Side-chain substitutions in a minibinder against horse uteroglobin

The starting design is a helical minibinder of 93 residues that lies against the helices of uteroglobin from Equus caballus. All structures here are modeled, so every effect on binding should be read as a prediction rather than a measurement.

Target sequence: EICQSFADIIQGLFLGTPASFEAAVEPFKPDADMKAATTQLKTLVDFLPKNTKDSILKLMDKIAKSPLCA

Starting design: NKKHLSHMTSSKALFMIFLLLATIVALLPTEEEIQAFIKEMEELIEKYSLFEFYEILGEKMDEKYEENFDKAPEKVKESIRRNYFVFRRFYNQ

This is the structural model for those sequences.
Amino acid sequence: EICQSFADIIQGLFLGTPASFEAAVEPFKPDADMKAATTQLKTLVDFLPKNTKDSILKLMDKIAKSPLCA
Amino acid sequence: NKKHLSHMTSSKALFMIFLLLATIVALLPTEEEIQAFIKEMEELIEKYSLFEFYEILGEKMDEKYEENFDKAPEKVKESIRRNYFVFRRFYNQ
């Protein structure tokens, strides 16, 4: 389901390795451009301060509960 | 531009939204600006459809890249640029 795959991506980004993040992205069937972005996305997230990452997690949770996922 | 969005799957849209959110936040210079941006996003997701939200977020990506890229932290500057160009390539098609 889209919302579960989204949660898997978030978890892979904050807790995982580049390999586990790539696995979490696979349900979205990424094309070449999206695959190229995955390593860069992990680098960006790992750079962010903890407070910022916590805020993004809260936002993603809200997105998962919003009409976007209904 | 809506035509390109109607061709995009919901799962691609969600991934691109996450990519844009992370990239924009990396471009913002202060915690105050980051939190203001997050609060604004929380309001928008209650008002707009998935694709409308994605389009608004894309406009903000352009704005924040233009305003802040030159001052982005060196450790992530290349990652920001690459993600921005992935977004631009995807959005313009």

The binder's second helix supplies the hydrophobic center of the interface: its Leu14, Phe15, Phe18, Leu21 and Val25 cover a target surface that includes Phe6, Met34, Leu41, Ile56 and Met60. Along one side, the third helix makes hydrogen bonds to target Thr52 and Ser55 and a salt bridge to Lys62. Along the other, the fifth helix makes a hydrogen bond to target Gln40 and a salt bridge to Asp33. Each design below alters the binder of the current lead, initially the starting design, and is compared with it.

The design with I34Q, N83H and R89K ranks about level with the start. Binder Gln34 adds a hydrogen bond to target Thr52, and His83 bonds to the backbone of target Ala37, which the asparagine only grazed. Lys89 preserves the salt bridge to target Asp33. The new hydrogen bonds may only repay the cost of taking polar groups out of water, and the start remains the lead.

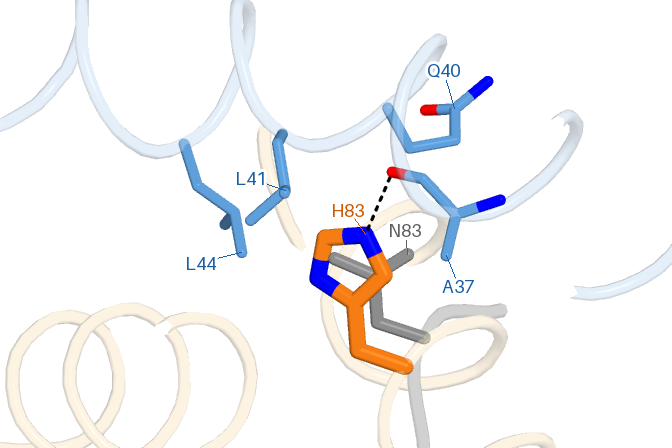
N83H beside target Ala37, Gln40, Leu41 and Leu44, with the old side chain gray, the new one orange and target residues blue. The close-ups each come from a single predicted structure, whose polar contacts are dashed; the text follows the consensus of the predictions, so the two can differ.

Pairing I38Q with N83H gives a design that ranks worse. Binder His83 again bonds to the backbone of target Ala37, while Gln38 gives up the isoleucine's contact with target Leu59 and meets Lys58. Since N83H also appears in a neutral design, the lost hydrophobic contact at position 38 is the likelier cause.

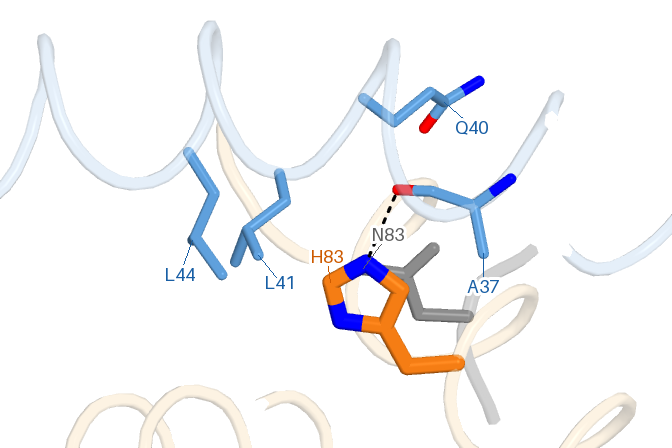
N83H with target Ala37, Gln40, Leu41 and Leu44.

S11G, L19I and R82T together leave predicted binding about unchanged. Binder Ile19 sits more firmly against target Ala37 and Leu41, and Thr82 reaches target Ala36 as well as Gln40. Gly11, lacking a side chain, loses most of the contact with target Phe28. Small gains and losses may cancel.

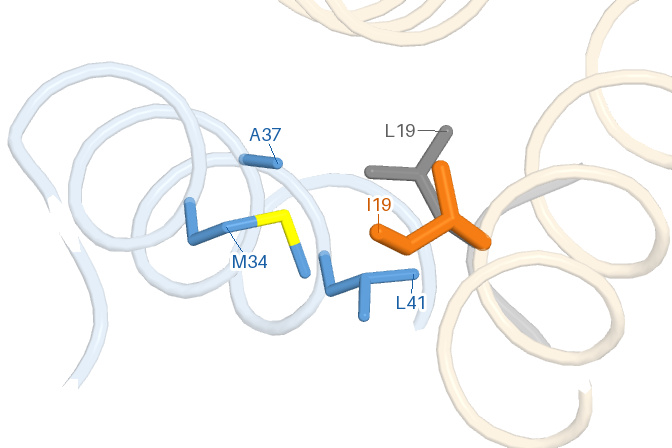
L19I near target Met34, Ala37 and Leu41.

The combination of L21I, R82I and F90K is predicted to bind better. In the fifth helix, Lys90 forms a salt bridge with target loop residue Asp31, whereas the phenylalanine had no consistent partner. Binder Ile21 retains target Leu59 and Met60, and Ile82 retains target Gln40. The added charge pair is a plausible source of the gain, though it is not tested alone. All three substitutions enter the current lead.

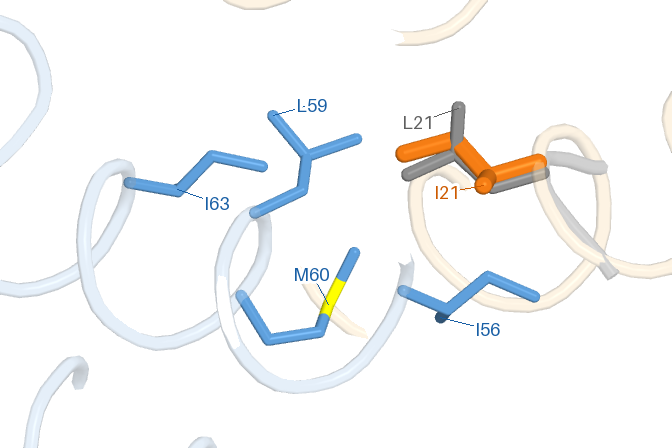
L21I among target Ile56, Leu59, Met60 and Ile63.

With L19E, I45V and K90F, the design is slightly inferior by the score. Binder Glu19 loses the leucine's contacts with target Ala37 and Leu41, a nonpolar patch ill suited to a charge. Val45 no longer reaches target Ser66, and Phe90 trades the salt bridge with target Asp31 for contact with Met34. The binder also shifts on the target, making the effects hard to separate.

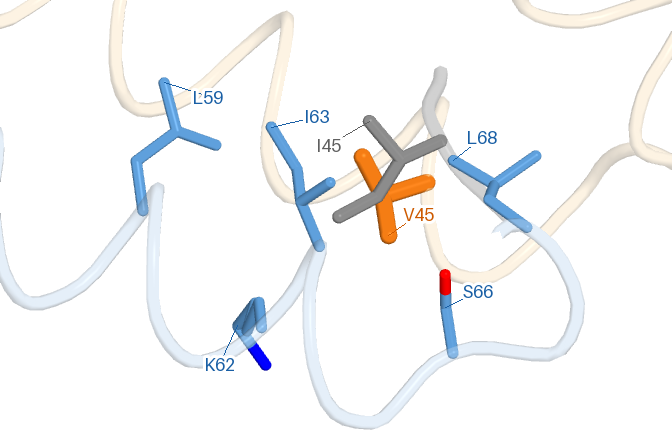
I45V with target Lys62, Ile63, Ser66 and Leu68.

A design carrying I45V, V76I and N83Q ranks alongside the current lead. Binder Val45 keeps only target Ile63, and Ile76, in a loop, holds target Phe47 but loses Leu44. Gln83 gains a hydrogen bond to the backbone of target Ala37 and a contact with Leu41, which may offset those losses. The lead is unchanged.

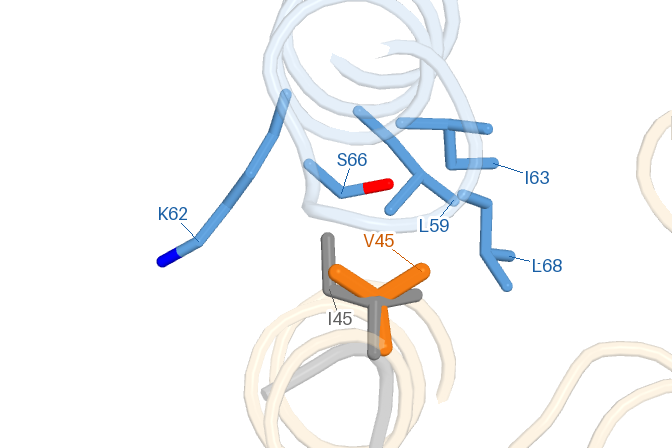
I45V beside target Leu59, Lys62, Ile63 and Leu68.

F15W, I45E and S79Q yield a design predicted to bind worse. Binder Trp15 spreads onto target Phe21, Val25 and Thr38, and Glu45 forms a salt bridge with target Lys62 while losing Ser66 and Leu68. Gln79 keeps the hydrogen bond to target Gln40 but leaves Leu44. Lost contact with the two leucines, or the bulk of tryptophan, may outweigh the additions.

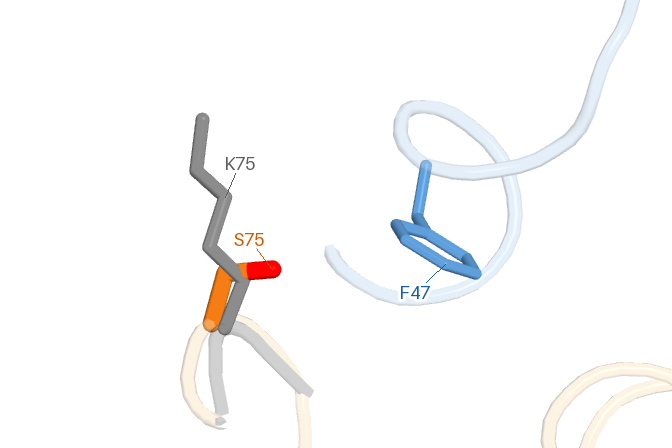
F15W among target Phe6, Phe21, Val25, Met34, Thr38 and Leu41.

The design with S10K and K12Q ranks slightly better. Both positions lie early in the second helix. Binder Lys10 reaches target Ile2, where serine made no lasting contact, while Gln12 gives up the old lysine's contact with target Met34. The long aliphatic stem of Lys10 may help cover this edge of the site, although either substitution could be responsible. Both are carried forward.

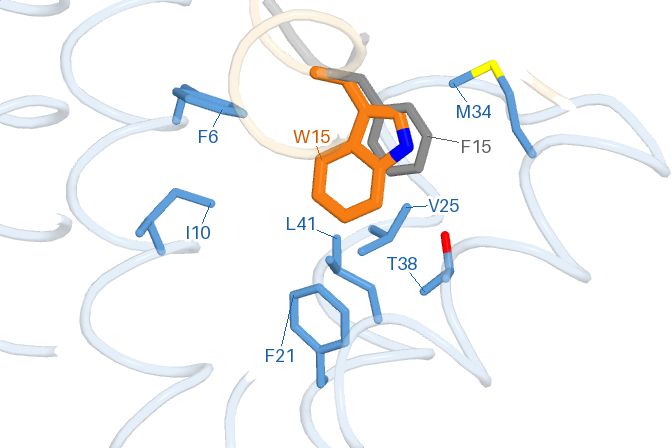
S10K and K12Q, with the old binder laid onto the new pose, near target Ile2, Ser5 and Phe28.

Introducing K10V and I21M makes the design far inferior by the score. Binder Val10 loses target Ile2 and only brushes Cys3. In the current lead's model, Ile21 reaches target Leu13, Phe14, Leu41 and Met60, whereas Met21 meets target Leu59 and Met60. The third helix also loses its hydrogen bonds to target Thr52 and Ser55, suggesting a disturbance that spreads beyond the substituted sites.

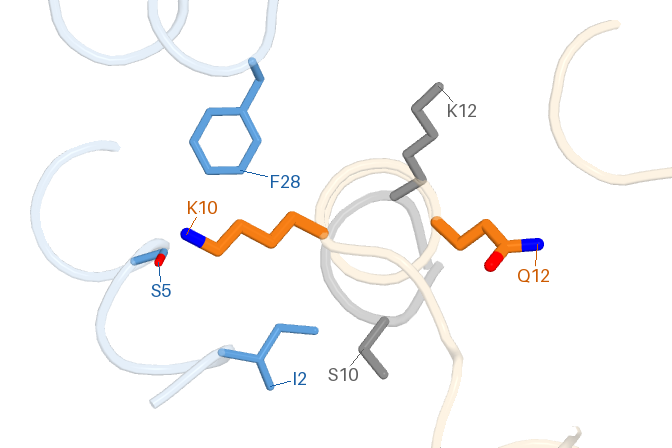

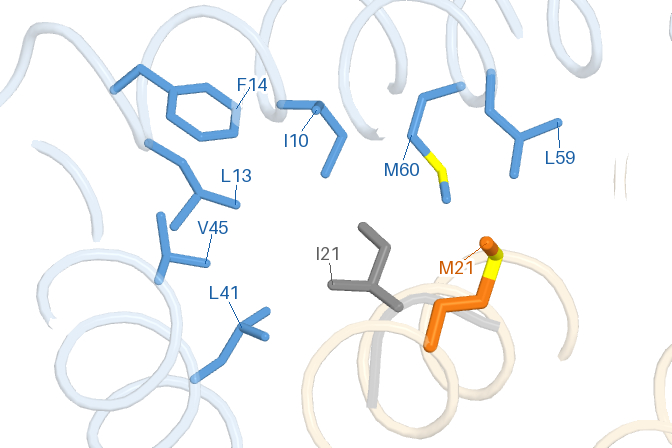

I21M among target Leu13, Phe14, Leu41, Leu59 and Met60.

A22R combined with K90R ranks far worse. Binder Ala22 scarcely meets target Leu41, while Arg22 extends across target Leu41, Val45, Leu48 and Ile56 and bonds to the backbone of Leu44. Binder Arg90 keeps the salt bridge to target Asp31 but not the one the lead makes to Asp33. The likely penalty is burial of the Arg22 charge among hydrophobic side chains, which extra contact would not readily repay.

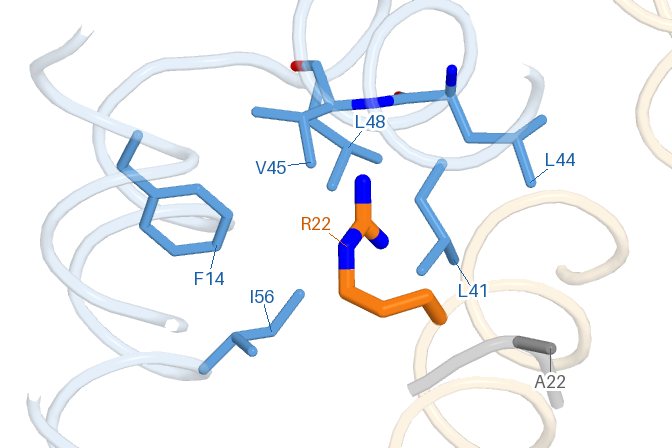
A22R with target Leu41, Leu44, Val45, Leu48 and Ile56.

Predicted binding is worse with V25I, I45V and Y91F. Binder Ile25 keeps target Leu48 but exchanges Leu44 and Val45 for Ile56. The binder's own Val45 retains its partners, and position 91 stays off the interface. The third helix loses contacts with target Thr52 and Leu59 and its salt bridge to Lys62, perhaps because added bulk at position 25 changes how it seats.

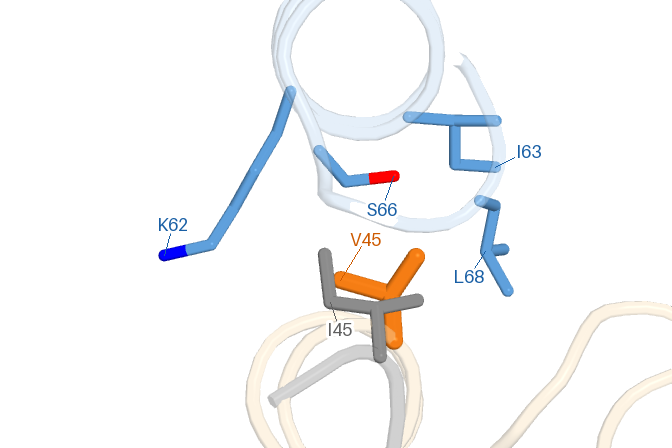
I45V near target Lys62, Ile63, Ser66 and Leu68.

The design bearing S11I, I17F and E42V is about equal to the lead by the score. Binder Ile11 engages target Ile2 and Phe28, and Phe17 rests against target Ile63, where both predecessors made only glancing contact. Val42 still touches target Lys62 but cannot form a salt bridge. Added hydrophobic contact may balance the lost charge pair.

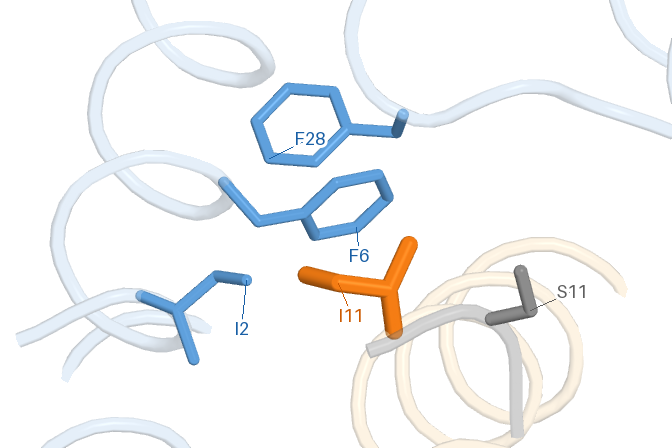
S11I beside target Ile2, Phe6 and Phe28.

F15L, F18A and Y91F leave the ranking essentially unchanged. Binder Leu15 keeps target Met34 and adds Ile9, while Phe91 remains without a partner. Ala18 gives up target Ile9, Phe21, Thr38 and Leu41 and touches Met60 instead. An aromatic ring at position 18 thus appears dispensable, although new hydrogen bonds from binder Lys10 to the backbone of target Cys69 and Ala70 may mask a cost.

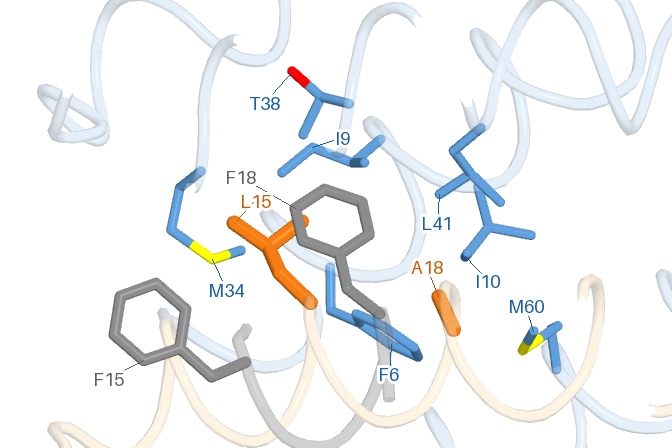
F18A and F15L with target Ile9, Met34, Thr38, Leu41 and Met60.

When F15L is paired with I82T, the design ranks worse. Binder Leu15 adds target Phe28 and Thr38 to Met34, and position 82 moves from target Ala37 to Gln40. Elsewhere, binder Val25 loses target Leu48. Both Leu15 and Thr82 occur in neutral designs, as does that loss, so the contacts do not readily explain this result.

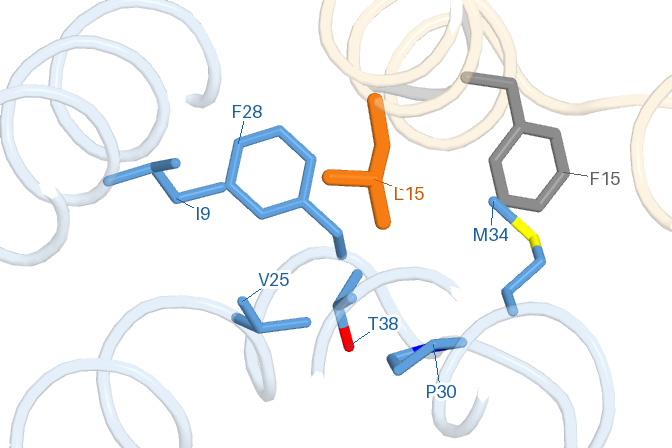
F15L near target Phe28, Met34 and Thr38.

A design with S49W and F53V is predicted to bind worse. Binder loop position 49 only skims target Leu68 as either serine or tryptophan, and Val53 touches that leucine as the phenylalanine did. Contacts with target Thr52 and Met60 disappear elsewhere. The smaller residue at position 53 may support the binder's helices less well, but the local contacts offer no clear cause.

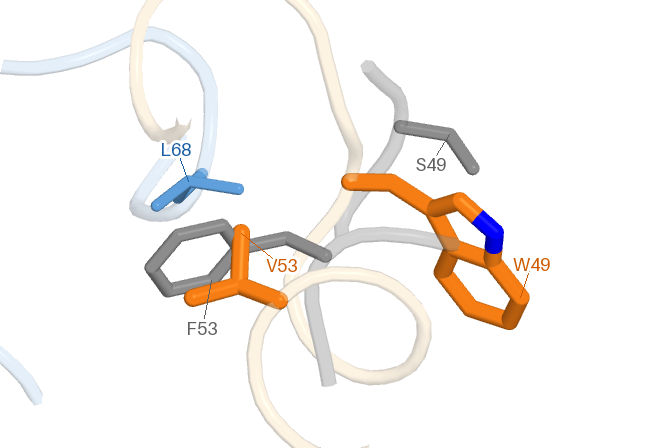
F53V and S49W beside target Leu68.

Together, F18L and A22V are superior by the score. Binder Val22 nestles against target Leu41, Leu44 and Val45, a patch that alanine hardly reached. Leu18 meets target Leu13 and Met60 in place of Ile9, Phe21, Thr38 and Leu41. Valine plausibly fills this space without the buried charge that arginine brings, though its share cannot be separated from that of Leu18. This design becomes the current lead.

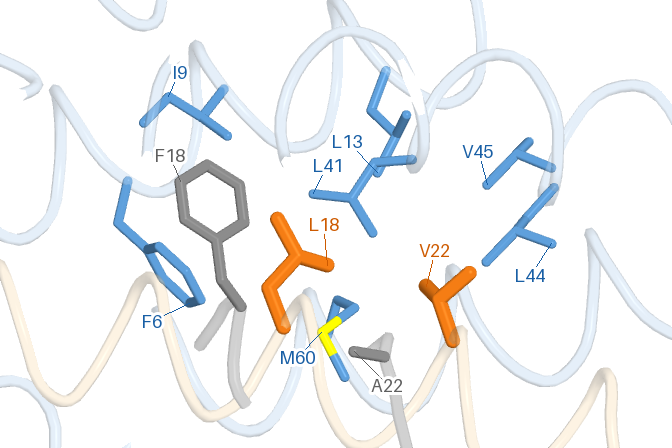
F18L and A22V among target Leu13, Leu41, Leu44, Val45 and Met60.

Adding L19I and R89K makes no appreciable difference to predicted binding. Binder Ile19 makes fuller contact with target Met34, Ala37 and Leu41, but binder Phe15 withdraws from the latter two, so coverage seems mostly to be redistributed. Lys89 pairs with target Asp33 just as arginine does. The lead stays as it is.

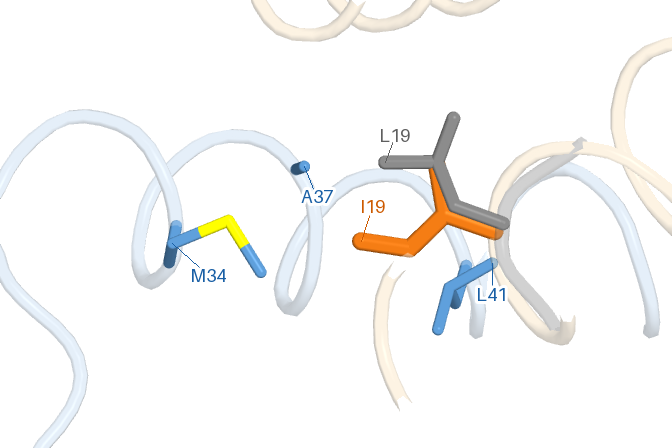
L19I with target Met34, Ala37 and Leu41.

The design combining S11A, F15L and R89K ranks slightly better. Binder Ala11 stays against target Phe28, and Lys89 maintains the salt bridge to target Asp33. Leu15 keeps target Met34 and gains Phe28, leaving target Ala37 and Leu41 to binder Leu19 and Leu18, respectively. The neighboring leucines may fit this surface a little more comfortably, and all three substitutions are kept.

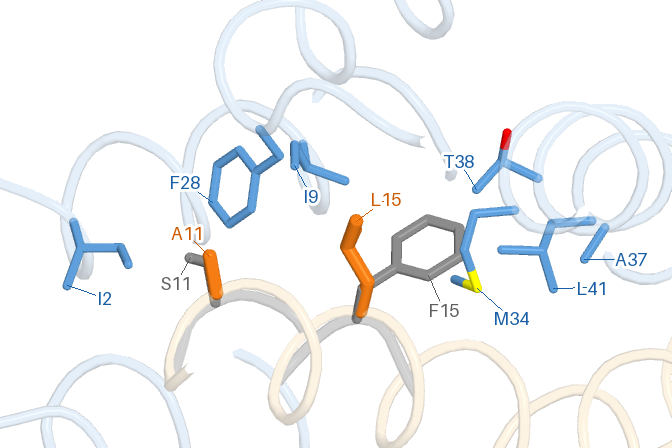
F15L and S11A near target Phe28, Met34, Ala37 and Leu41.

This last design is the best overall. It ranks far better than the start, and its interface is predicted with confidence. It carries S10K, S11A, K12Q, F15L, F18L, L21I, A22V, R82I, R89K and F90K.

Final design: NKKHLSHMTKAQALLMILLLIVTIVALLPTEEEIQAFIKEMEELIEKYSLFEFYEILGEKMDEKYEENFDKAPEKVKESIRINYFVFRKKYNQ

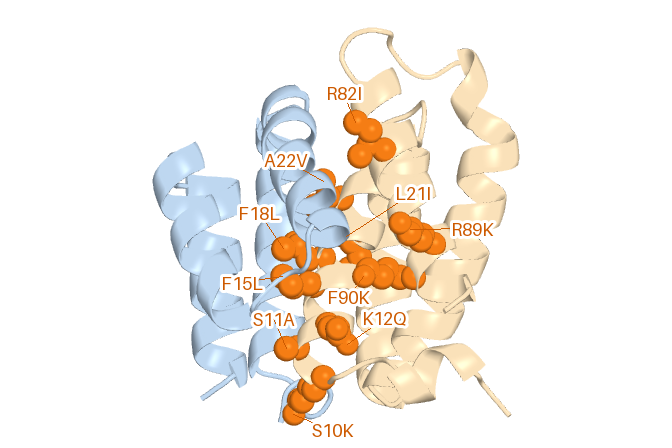
The final complex, with the target pale blue, the binder pale orange and side chains that differ from the start as orange spheres.

For this target, the predictions favor a stripe of medium-sized aliphatic side chains on the binder's second helix. Leucines at 14, 15, 18 and 19, isoleucine at 21 and valines at 22 and 25 cover the nonpolar surface around target Phe6, Met34, Leu41 and Met60. Binder Ile38, Ile45 and Phe53 extend that cover to target Leu59, Ile63 and Leu68. At the rim, the favored partners are polar: binder Lys89 and Lys90 for target Asp33 and Asp31, Glu42 for target Lys62, Gln35 and Ser79 for target Ser55 and Gln40, and Lys10 for the target's C-terminal backbone.

The predictions disfavor charged or polar side chains facing the hydrophobic surface, most strongly arginine at binder position 22 and more tentatively glutamate at 19 or 45 and glutamine at 38. Designs with tryptophan at 15, isoleucine at 25, or valine at 10 together with methionine at 21 also rank worse. Because the substitutions come in groups, these preferences are inferences, but they suggest that matching the local chemistry matters more than simply adding contacts.